Engineer: The target is a DRBM domain-containing protein from Fistulina hepatica ATCC 64428, possibly just one domain of it: MNNQHIDGSVRLNNYLQAKNRLNALNYEQYMEGPRNAPTWTVRVKIDGVVLGSASGRQIHIARDLAANQALETLIQAWGY

The starting antibody Fv is: VH: QVQLVQSGGGVVQPGRSLKLSCLASGYTFGDYDMNWVKQRPGRGLEWIGRIDPKGSEIHYNQDFKDRFTISRDKSKNTLYLQMNSLRPEDTAVYYCARQTLLSFYDWGQGTLVTVSS VL: DIQMTQSPSTLSASVGDRVTITCKASENIGYNLSWYQQKPGKAPKLLIYGVRELKTGVPSRFSGSGSGTDFTLTISSLQPDDFATYYCGQIRNNLFTFGQGTKVEVK

The two are predicted to dock like this:
Amino acid sequence: MNNQHIDGSVRLNNYLQAKNRLNALNYEQYMEGPRNAPTWTVRVKIDGVVLGSASGRQIHIARDLAANQALETLIQAWGY
Amino acid sequence: QVQLVQSGGGVVQPGRSLKLSCLASGYTFGDYDMNWVKQRPGRGLEWIGRIDPKGSEIHYNQDFKDRFTISRDKSKNTLYLQMNSLRPEDTAVYYCARQTLLSFYDWGQGTLVTVSS
Amino acid sequence: DIQMTQSPSTLSASVGDRVTITCKASENIGYNLSWYQQKPGKAPKLLIYGVRELKTGVPSRFSGSGSGTDFTLTISSLQPDDFATYYCGQIRNNLFTFGQGTKVEVK
């Protein structure tokens, strides 16, 4: 059973690699709330600009969701 | 320090051709998209086109697609604009620009092209 | 295919004034907007990318805001060096489009 948002980080990496822009990619992440029920926020920055942001109970899901948002923004700008 | 040094402009008659050059230094030329931008006297900026780092993907403003060709030579760190069938409305300053992901981060000094009879 | 409309086309201002320039996109462009400054006889230079991110060396009196279709460049206290023409620019579907420019001139 695979969650489609799990592929977000891989898809973003592949897209940026194809555009020779992988070095522009940075992730910021932080946690809030109680340690036994944290909320993770992940921000995807490209050239210092936040292009994707997501929050959730599991950091890897939040990361993939943020990555998918950033990818959609880039595809809107640059195409496939 | 990034520098884009332009050359190749001048005065030409209508119907002739001209090739502009943009010599890049201070960064890895093959890592960035490069662009050409036109500015007619007293007018705004008009994007001409963009070429990817490998030279395999080129996108044009439709107004220029038939007459202008963008190319690059990585061995010479040089971007080119080939302009054919020049018209008086092509009289302008032409800029090259290095693109980061979202913007034209560095600009050349501009090259004046004058098309007159 | 995206149209970028700047307002106003010309703005007369004095040193110390708060200056606001707007840029409206014909379609949602998210955060794919930049601002450029150009002085007569000079190449444009980048001020702001990604709506609000200052290029290194740009004074903090410049700021950008907005998202989607409506964007603003603000100069909090106009300085003599700021009399220039300002352009917004955007990328969508591999195409760049500039606004028509806003000239900020001495009152």

Which site are we looking at?

Analyst: It takes in the target's helical residues L16, R21, T73, L74 and Q76 to W78, strand residues I46 and V49 to L51, and loop residues N20, D47 and G48. Numbering is sequential along each chain, with no antibody scheme applied. All structures and outcomes here come from a prediction model, and real binding may differ.

Engineer: The first trial is heavy-chain T100->S, in CDR-H3. What happens?

Analyst: Predicted binding is weaker. The change removes a methyl group, but neither the starting design nor the variant is placed reliably on the target, so contacts cannot explain the result.

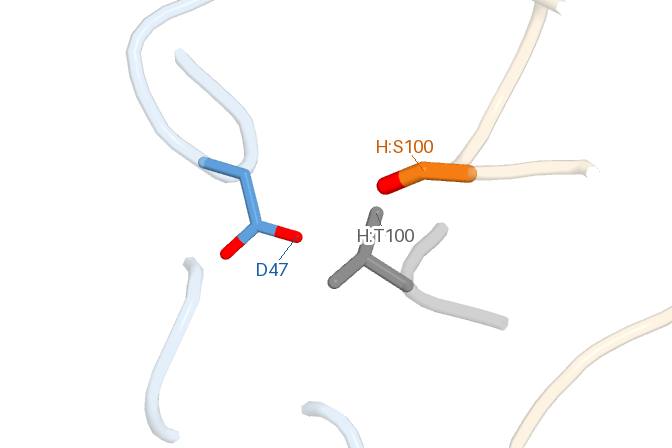
Heavy-chain T100->S near target D47, with the old side chain gray, the new one orange and target residues blue. In every panel, a dashed line is a polar contact in that particular model; the description keeps to bonds found in a majority of the models.

Engineer: What about heavy-chain K54->E, in CDR-H2?

Analyst: This variant is predicted to bind worse than the start. The charge flips from positive to negative, with the binding position uncertain both before and after.

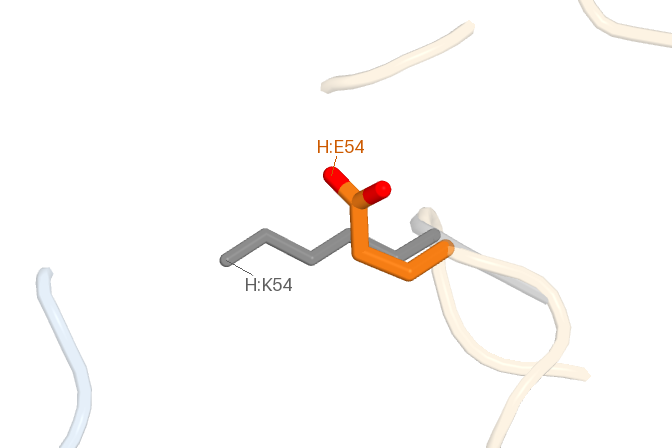
Heavy-chain K54->E, with the old binder laid onto the new pose and no target residue close enough to draw.

Engineer: And heavy-chain L101->K, in CDR-H3?

Analyst: The modelled interface deteriorates. A branched hydrophobic side chain becomes a long cationic one, though there is still no trustworthy pose to show what either touches.

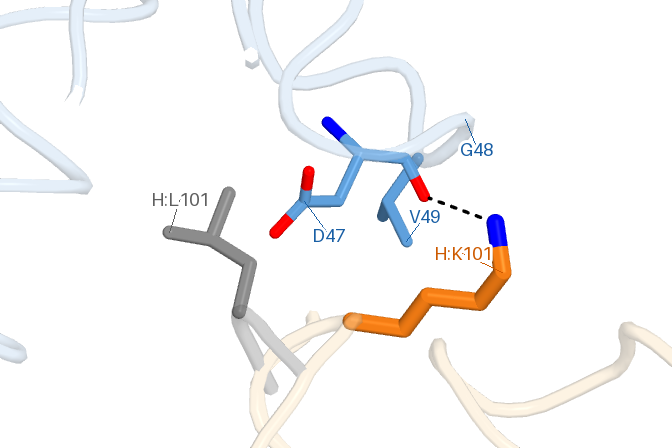
Heavy-chain L101->K near target D47, G48 and V49, with the old binder laid onto the new pose.

Engineer: How does heavy-chain L101->N do?

Analyst: It is predicted to bind worse. Asparagine is close to leucine in size but polar, which hints that hydrophobic character matters here. The pose stays unresolved, and the starting design remains the incumbent.

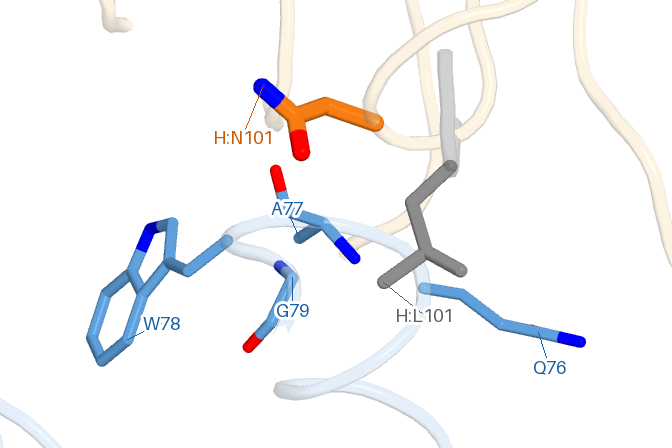
Heavy-chain L101->N near target Q76, A77 and W78, with the old binder laid onto the new pose.

Engineer: What comes of light-chain G30->N + Y31->Q + N32->F, all in CDR-L1?

Analyst: Predicted binding is stronger, and this becomes the incumbent. A credible pose now emerges. Light-chain N30 grazes target T73 and Q76. Light-chain Q31 lies against target V49 and L51 and hydrogen-bonds to the backbone of V50, while light-chain F32 rests on target L51, T73 and A77.

An amide suits an exposed strand backbone, and a phenyl ring suits the largely nonpolar patch where strand meets helix. Because the changes arrive together, none can take the credit alone.

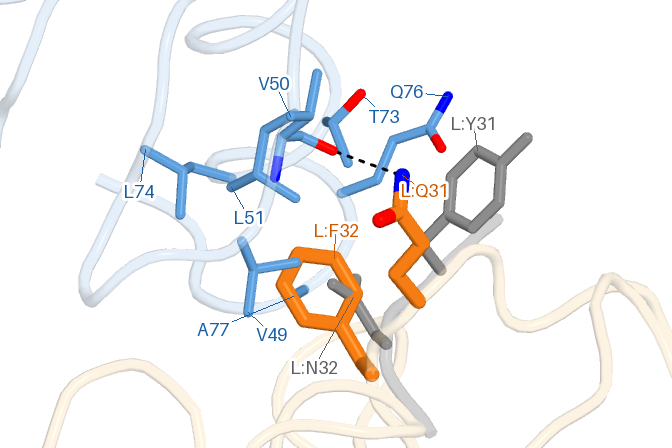
Light-chain Y31->Q and N32->F, with target V49, V50, L51, T73 and A77.

Engineer: On that background, what about heavy-chain L101->E + light-chain Y49->E + light-chain N93->S?

Analyst: The modelled interface deteriorates sharply, and the pose becomes unreliable. In the incumbent, heavy-chain L101 nestles against target R21, I46 and W78, with its backbone hydrogen-bonded to W78. Light-chain Y49, a framework residue, contacts target D47 and V49 and hydrogen-bonds to the D47 backbone. Light-chain N93, in CDR-L3, shares a backbone hydrogen bond with target Q76.

One glutamate could put charge on a hydrophobic surface and the other could repel target D47, but the trial cannot apportion the loss among the changes.

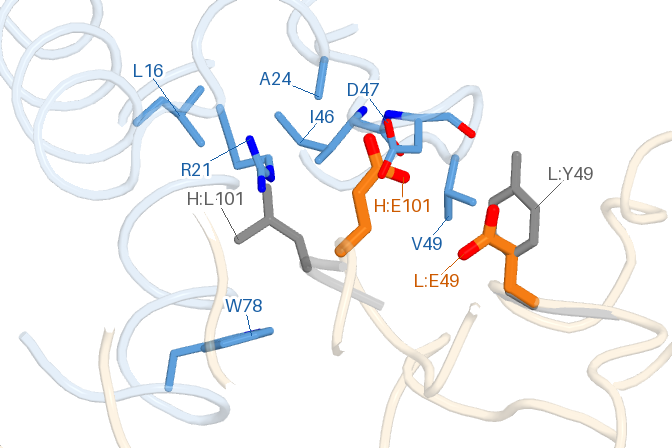
Heavy-chain L101->E and light-chain Y49->E, laid onto the earlier pose, with target R21, I46, D47, V49 and W78.

Engineer: What does light-chain N93->K do by itself?

Analyst: Predicted binding is essentially unchanged, so the incumbent stays. Lysine keeps the hydrogen bond to target Q76. That bond joins backbone to backbone, which probably explains why a longer, charged side chain is tolerated.

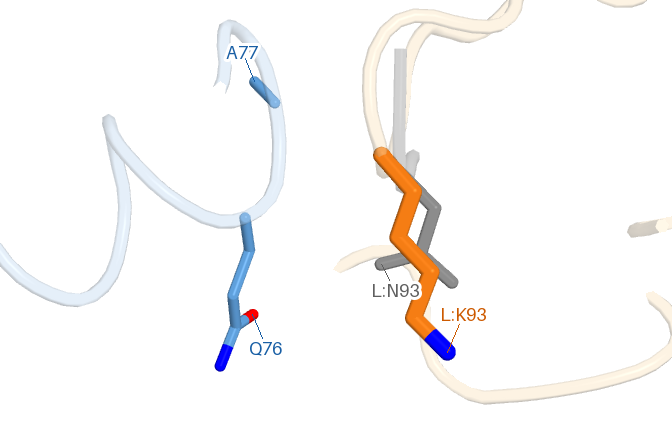
Light-chain N93->K beside target Q76 and A77.

Engineer: How about light-chain Q31->F?

Analyst: The variant is predicted to bind worse, and its placement is no longer dependable. Glutamine both packs against target V49 and L51 and bonds to the V50 backbone. Phenylalanine offers nonpolar surface, but its side chain cannot form that hydrogen bond. The position seems to favor a slender, polar-tipped residue over a ring.

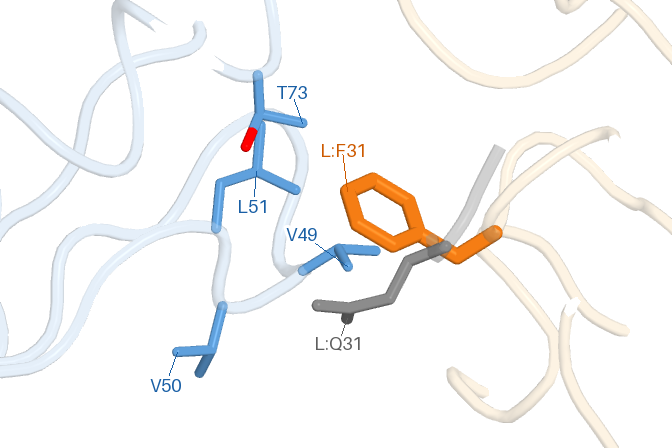
Light-chain Q31->F with target V49, V50, L51 and T73.

Engineer: And light-chain N94->G, in CDR-L3?

Analyst: The modelled interface improves, making this the incumbent. Asparagine has a backbone hydrogen bond with target A77, touches target W78 and bonds to its backbone. Glycine keeps only the bond to A77, so the contacts do not account for the gain. Its backbone freedom may let the loop settle more comfortably around the end of the helix.

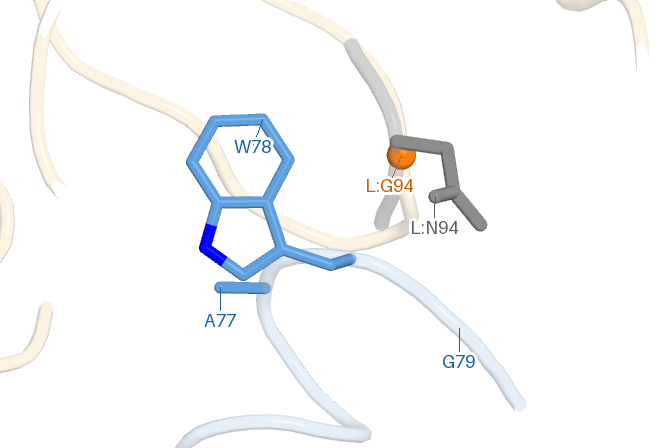
Light-chain N94->G beside target A77, W78 and G79.

Engineer: What follows from light-chain G94->S?

Analyst: Predicted binding is weaker, so glycine stays. The backbone hydrogen bond with target A77 gives way to a glancing contact. With both serine and asparagine behind glycine, this position appears to do best without a side chain.

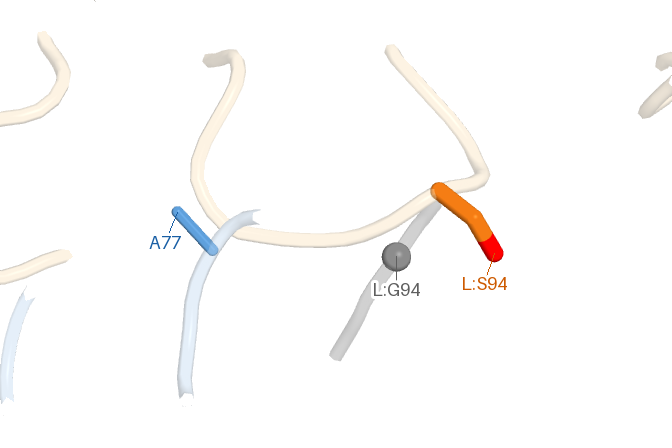
Light-chain G94->S beside target A77.

Engineer: What about heavy-chain L101->R?

Analyst: It is predicted to bind much worse, and the pose is left in doubt. In the incumbent, leucine sits against target R21 and I46, and its backbone bonds to target W78. Arginine would bring a bulky positive group next to R21 and the nonpolar I46. Charge is probably only part of the problem, since neutral asparagine also loses to leucine in the starting design. A hydrophobic requirement fits every replacement tried here.

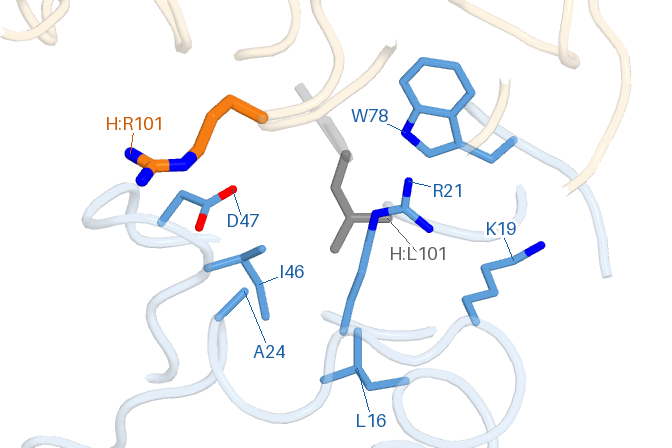
Heavy-chain L101->R, laid onto the earlier pose, with target L16, R21, I46 and W78.

Engineer: How does light-chain R92->T fare, in CDR-L3?

Analyst: The modelled interface is about as good as before, and the change is not kept. Both residues merely brush target Q76 and A77, which may be why size and charge matter little. Elsewhere, heavy-chain D31 loses a hydrogen bond to target N20 and light-chain E53 loses its packing against target V49, at no evident net cost.

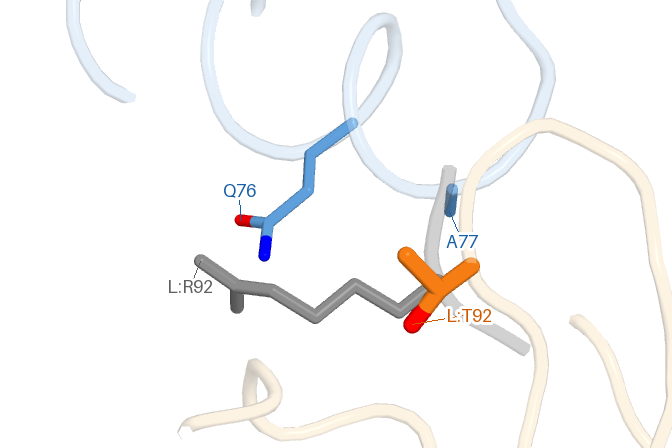
Light-chain R92->T near target Q76 and A77.

Engineer: And light-chain N93->Y?

Analyst: Predicted binding is weaker, so asparagine remains. Tyrosine leans on target Q76, and the backbone hydrogen bond moves from Q76 to A77. Heavy-chain D33 gains a salt bridge with target R21, but heavy-chain D31 loses its bond to target N20, and light-chain N30 comes off target T73. Since flexible lysine is tolerated here, the rigid ring may be nudging the antibody into a poorer fit.

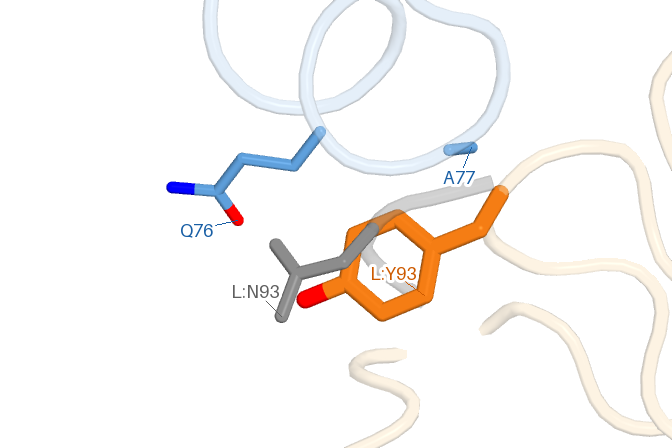
Light-chain N93->Y beside target Q76 and A77.

Engineer: What happens with light-chain I91->E, in CDR-L3?

Analyst: The modelled interface deteriorates badly, leaving no convincing pose. Isoleucine presses against target A77 and W78, a methyl group and an indole ring. A carboxylate there would likely have to shed water without finding a compensating charge.

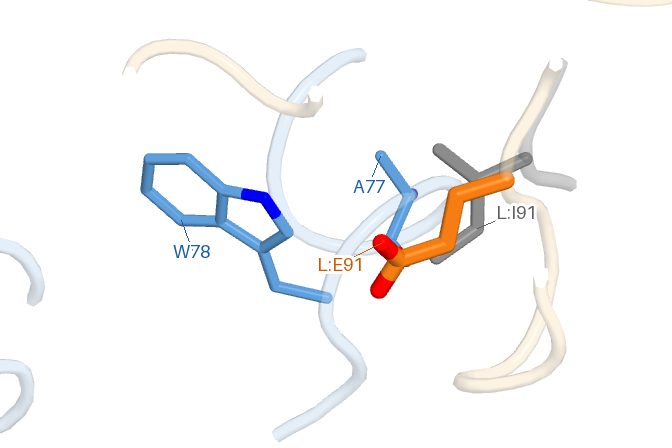
Light-chain I91->E with target A77 and W78.

Engineer: What about light-chain F96->W, also in CDR-L3?

Analyst: Predicted binding is much stronger, and this becomes the incumbent. Phenylalanine makes no consistent contact with the target, whereas tryptophan packs against target W78. The larger ring system plausibly closes a gap, adding nonpolar cover to a residue that light-chain I91 already touches.

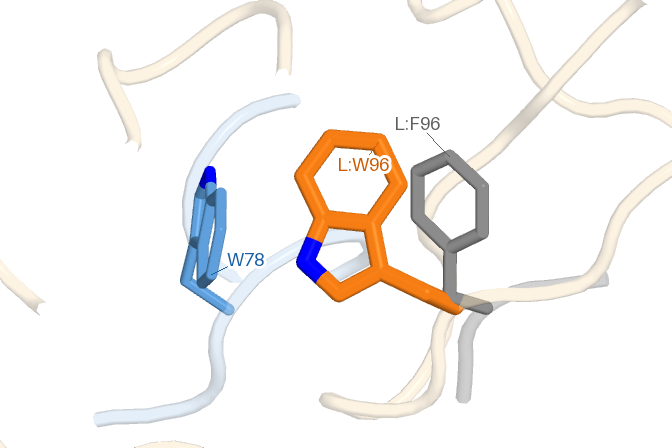
Light-chain F96->W with target W78.

Engineer: And light-chain G50->D, in CDR-L2?

Analyst: This one is predicted to bind far worse, with no reliable placement, and is dropped. Glycine only skims target V49. Aspartate would add bulk and charge next to that hydrophobic strand residue, and either could be responsible.

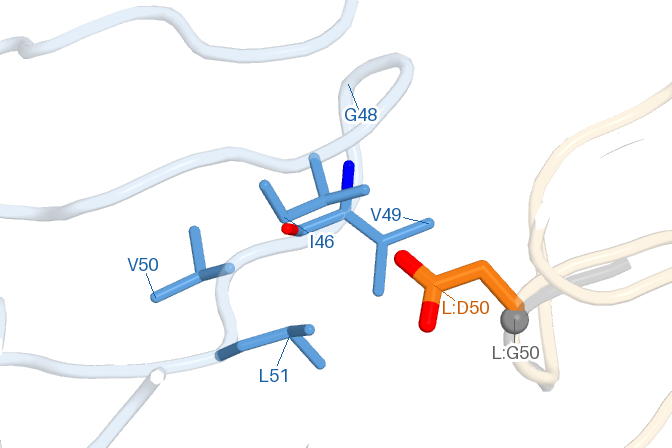
Light-chain G50->D, laid onto the earlier pose, with target I46, G48, V49, V50 and L51.

Engineer: Which design is best overall?

Analyst: The one carrying light-chain G30->N + Y31->Q + N32->F + N94->G + F96->W, with the heavy chain unchanged. It is predicted to bind far better than the start, though confidence in its interface is only moderate.

Its sequence is: VH: QVQLVQSGGGVVQPGRSLKLSCLASGYTFGDYDMNWVKQRPGRGLEWIGRIDPKGSEIHYNQDFKDRFTISRDKSKNTLYLQMNSLRPEDTAVYYCARQTLLSFYDWGQGTLVTVSS VL: DIQMTQSPSTLSASVGDRVTITCKASENINQFLSWYQQKPGKAPKLLIYGVRELKTGVPSRFSGSGSGTDFTLTISSLQPDDFATYYCGQIRNGLWTFGQGTKVEVK

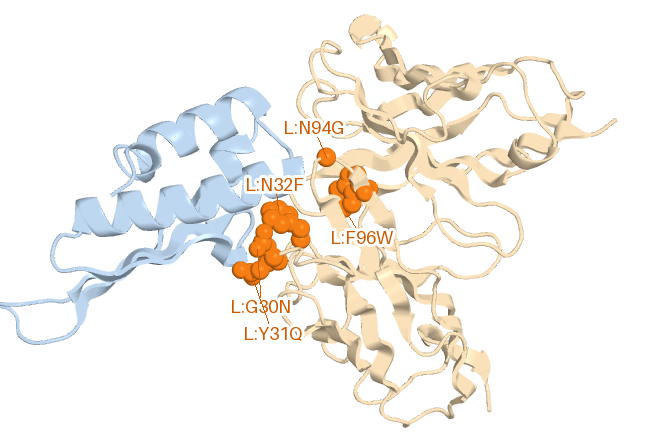
The whole final complex, with the target pale blue, the binder pale orange and side chains that differ from the start as orange spheres.

Engineer: So what does this target want from a binder?

Analyst: The predictions favor hydrophobic cover for target W78 and its neighbors: tryptophan at light-chain 96, isoleucine at light-chain 91, and leucine at heavy-chain 101, which also reaches target R21 and I46. Heavy-chain R50 and Q99 touch W78 too, but are untested.

Along the target strand, they favor packing combined with hydrogen bonds to the backbone, as light-chain Q31 provides at V50 and light-chain Y49 at D47. Light-chain F32 spans target L51, T73, L74 and A77, and light-chain N30 bonds to target Q76, although the contributions of F32, N30 and Y49 are not isolated.

At the end of the helix, they favor backbone pairing with target Q76 and A77, using asparagine or lysine at light-chain 93 and glycine at light-chain 94. Light-chain 92 accepts arginine or threonine.

They disfavor polar or charged replacements at heavy-chain 101, acidic residues at light-chain 50 and 91, aromatic rings at light-chain 31 and 93, and even a small side chain at light-chain 94.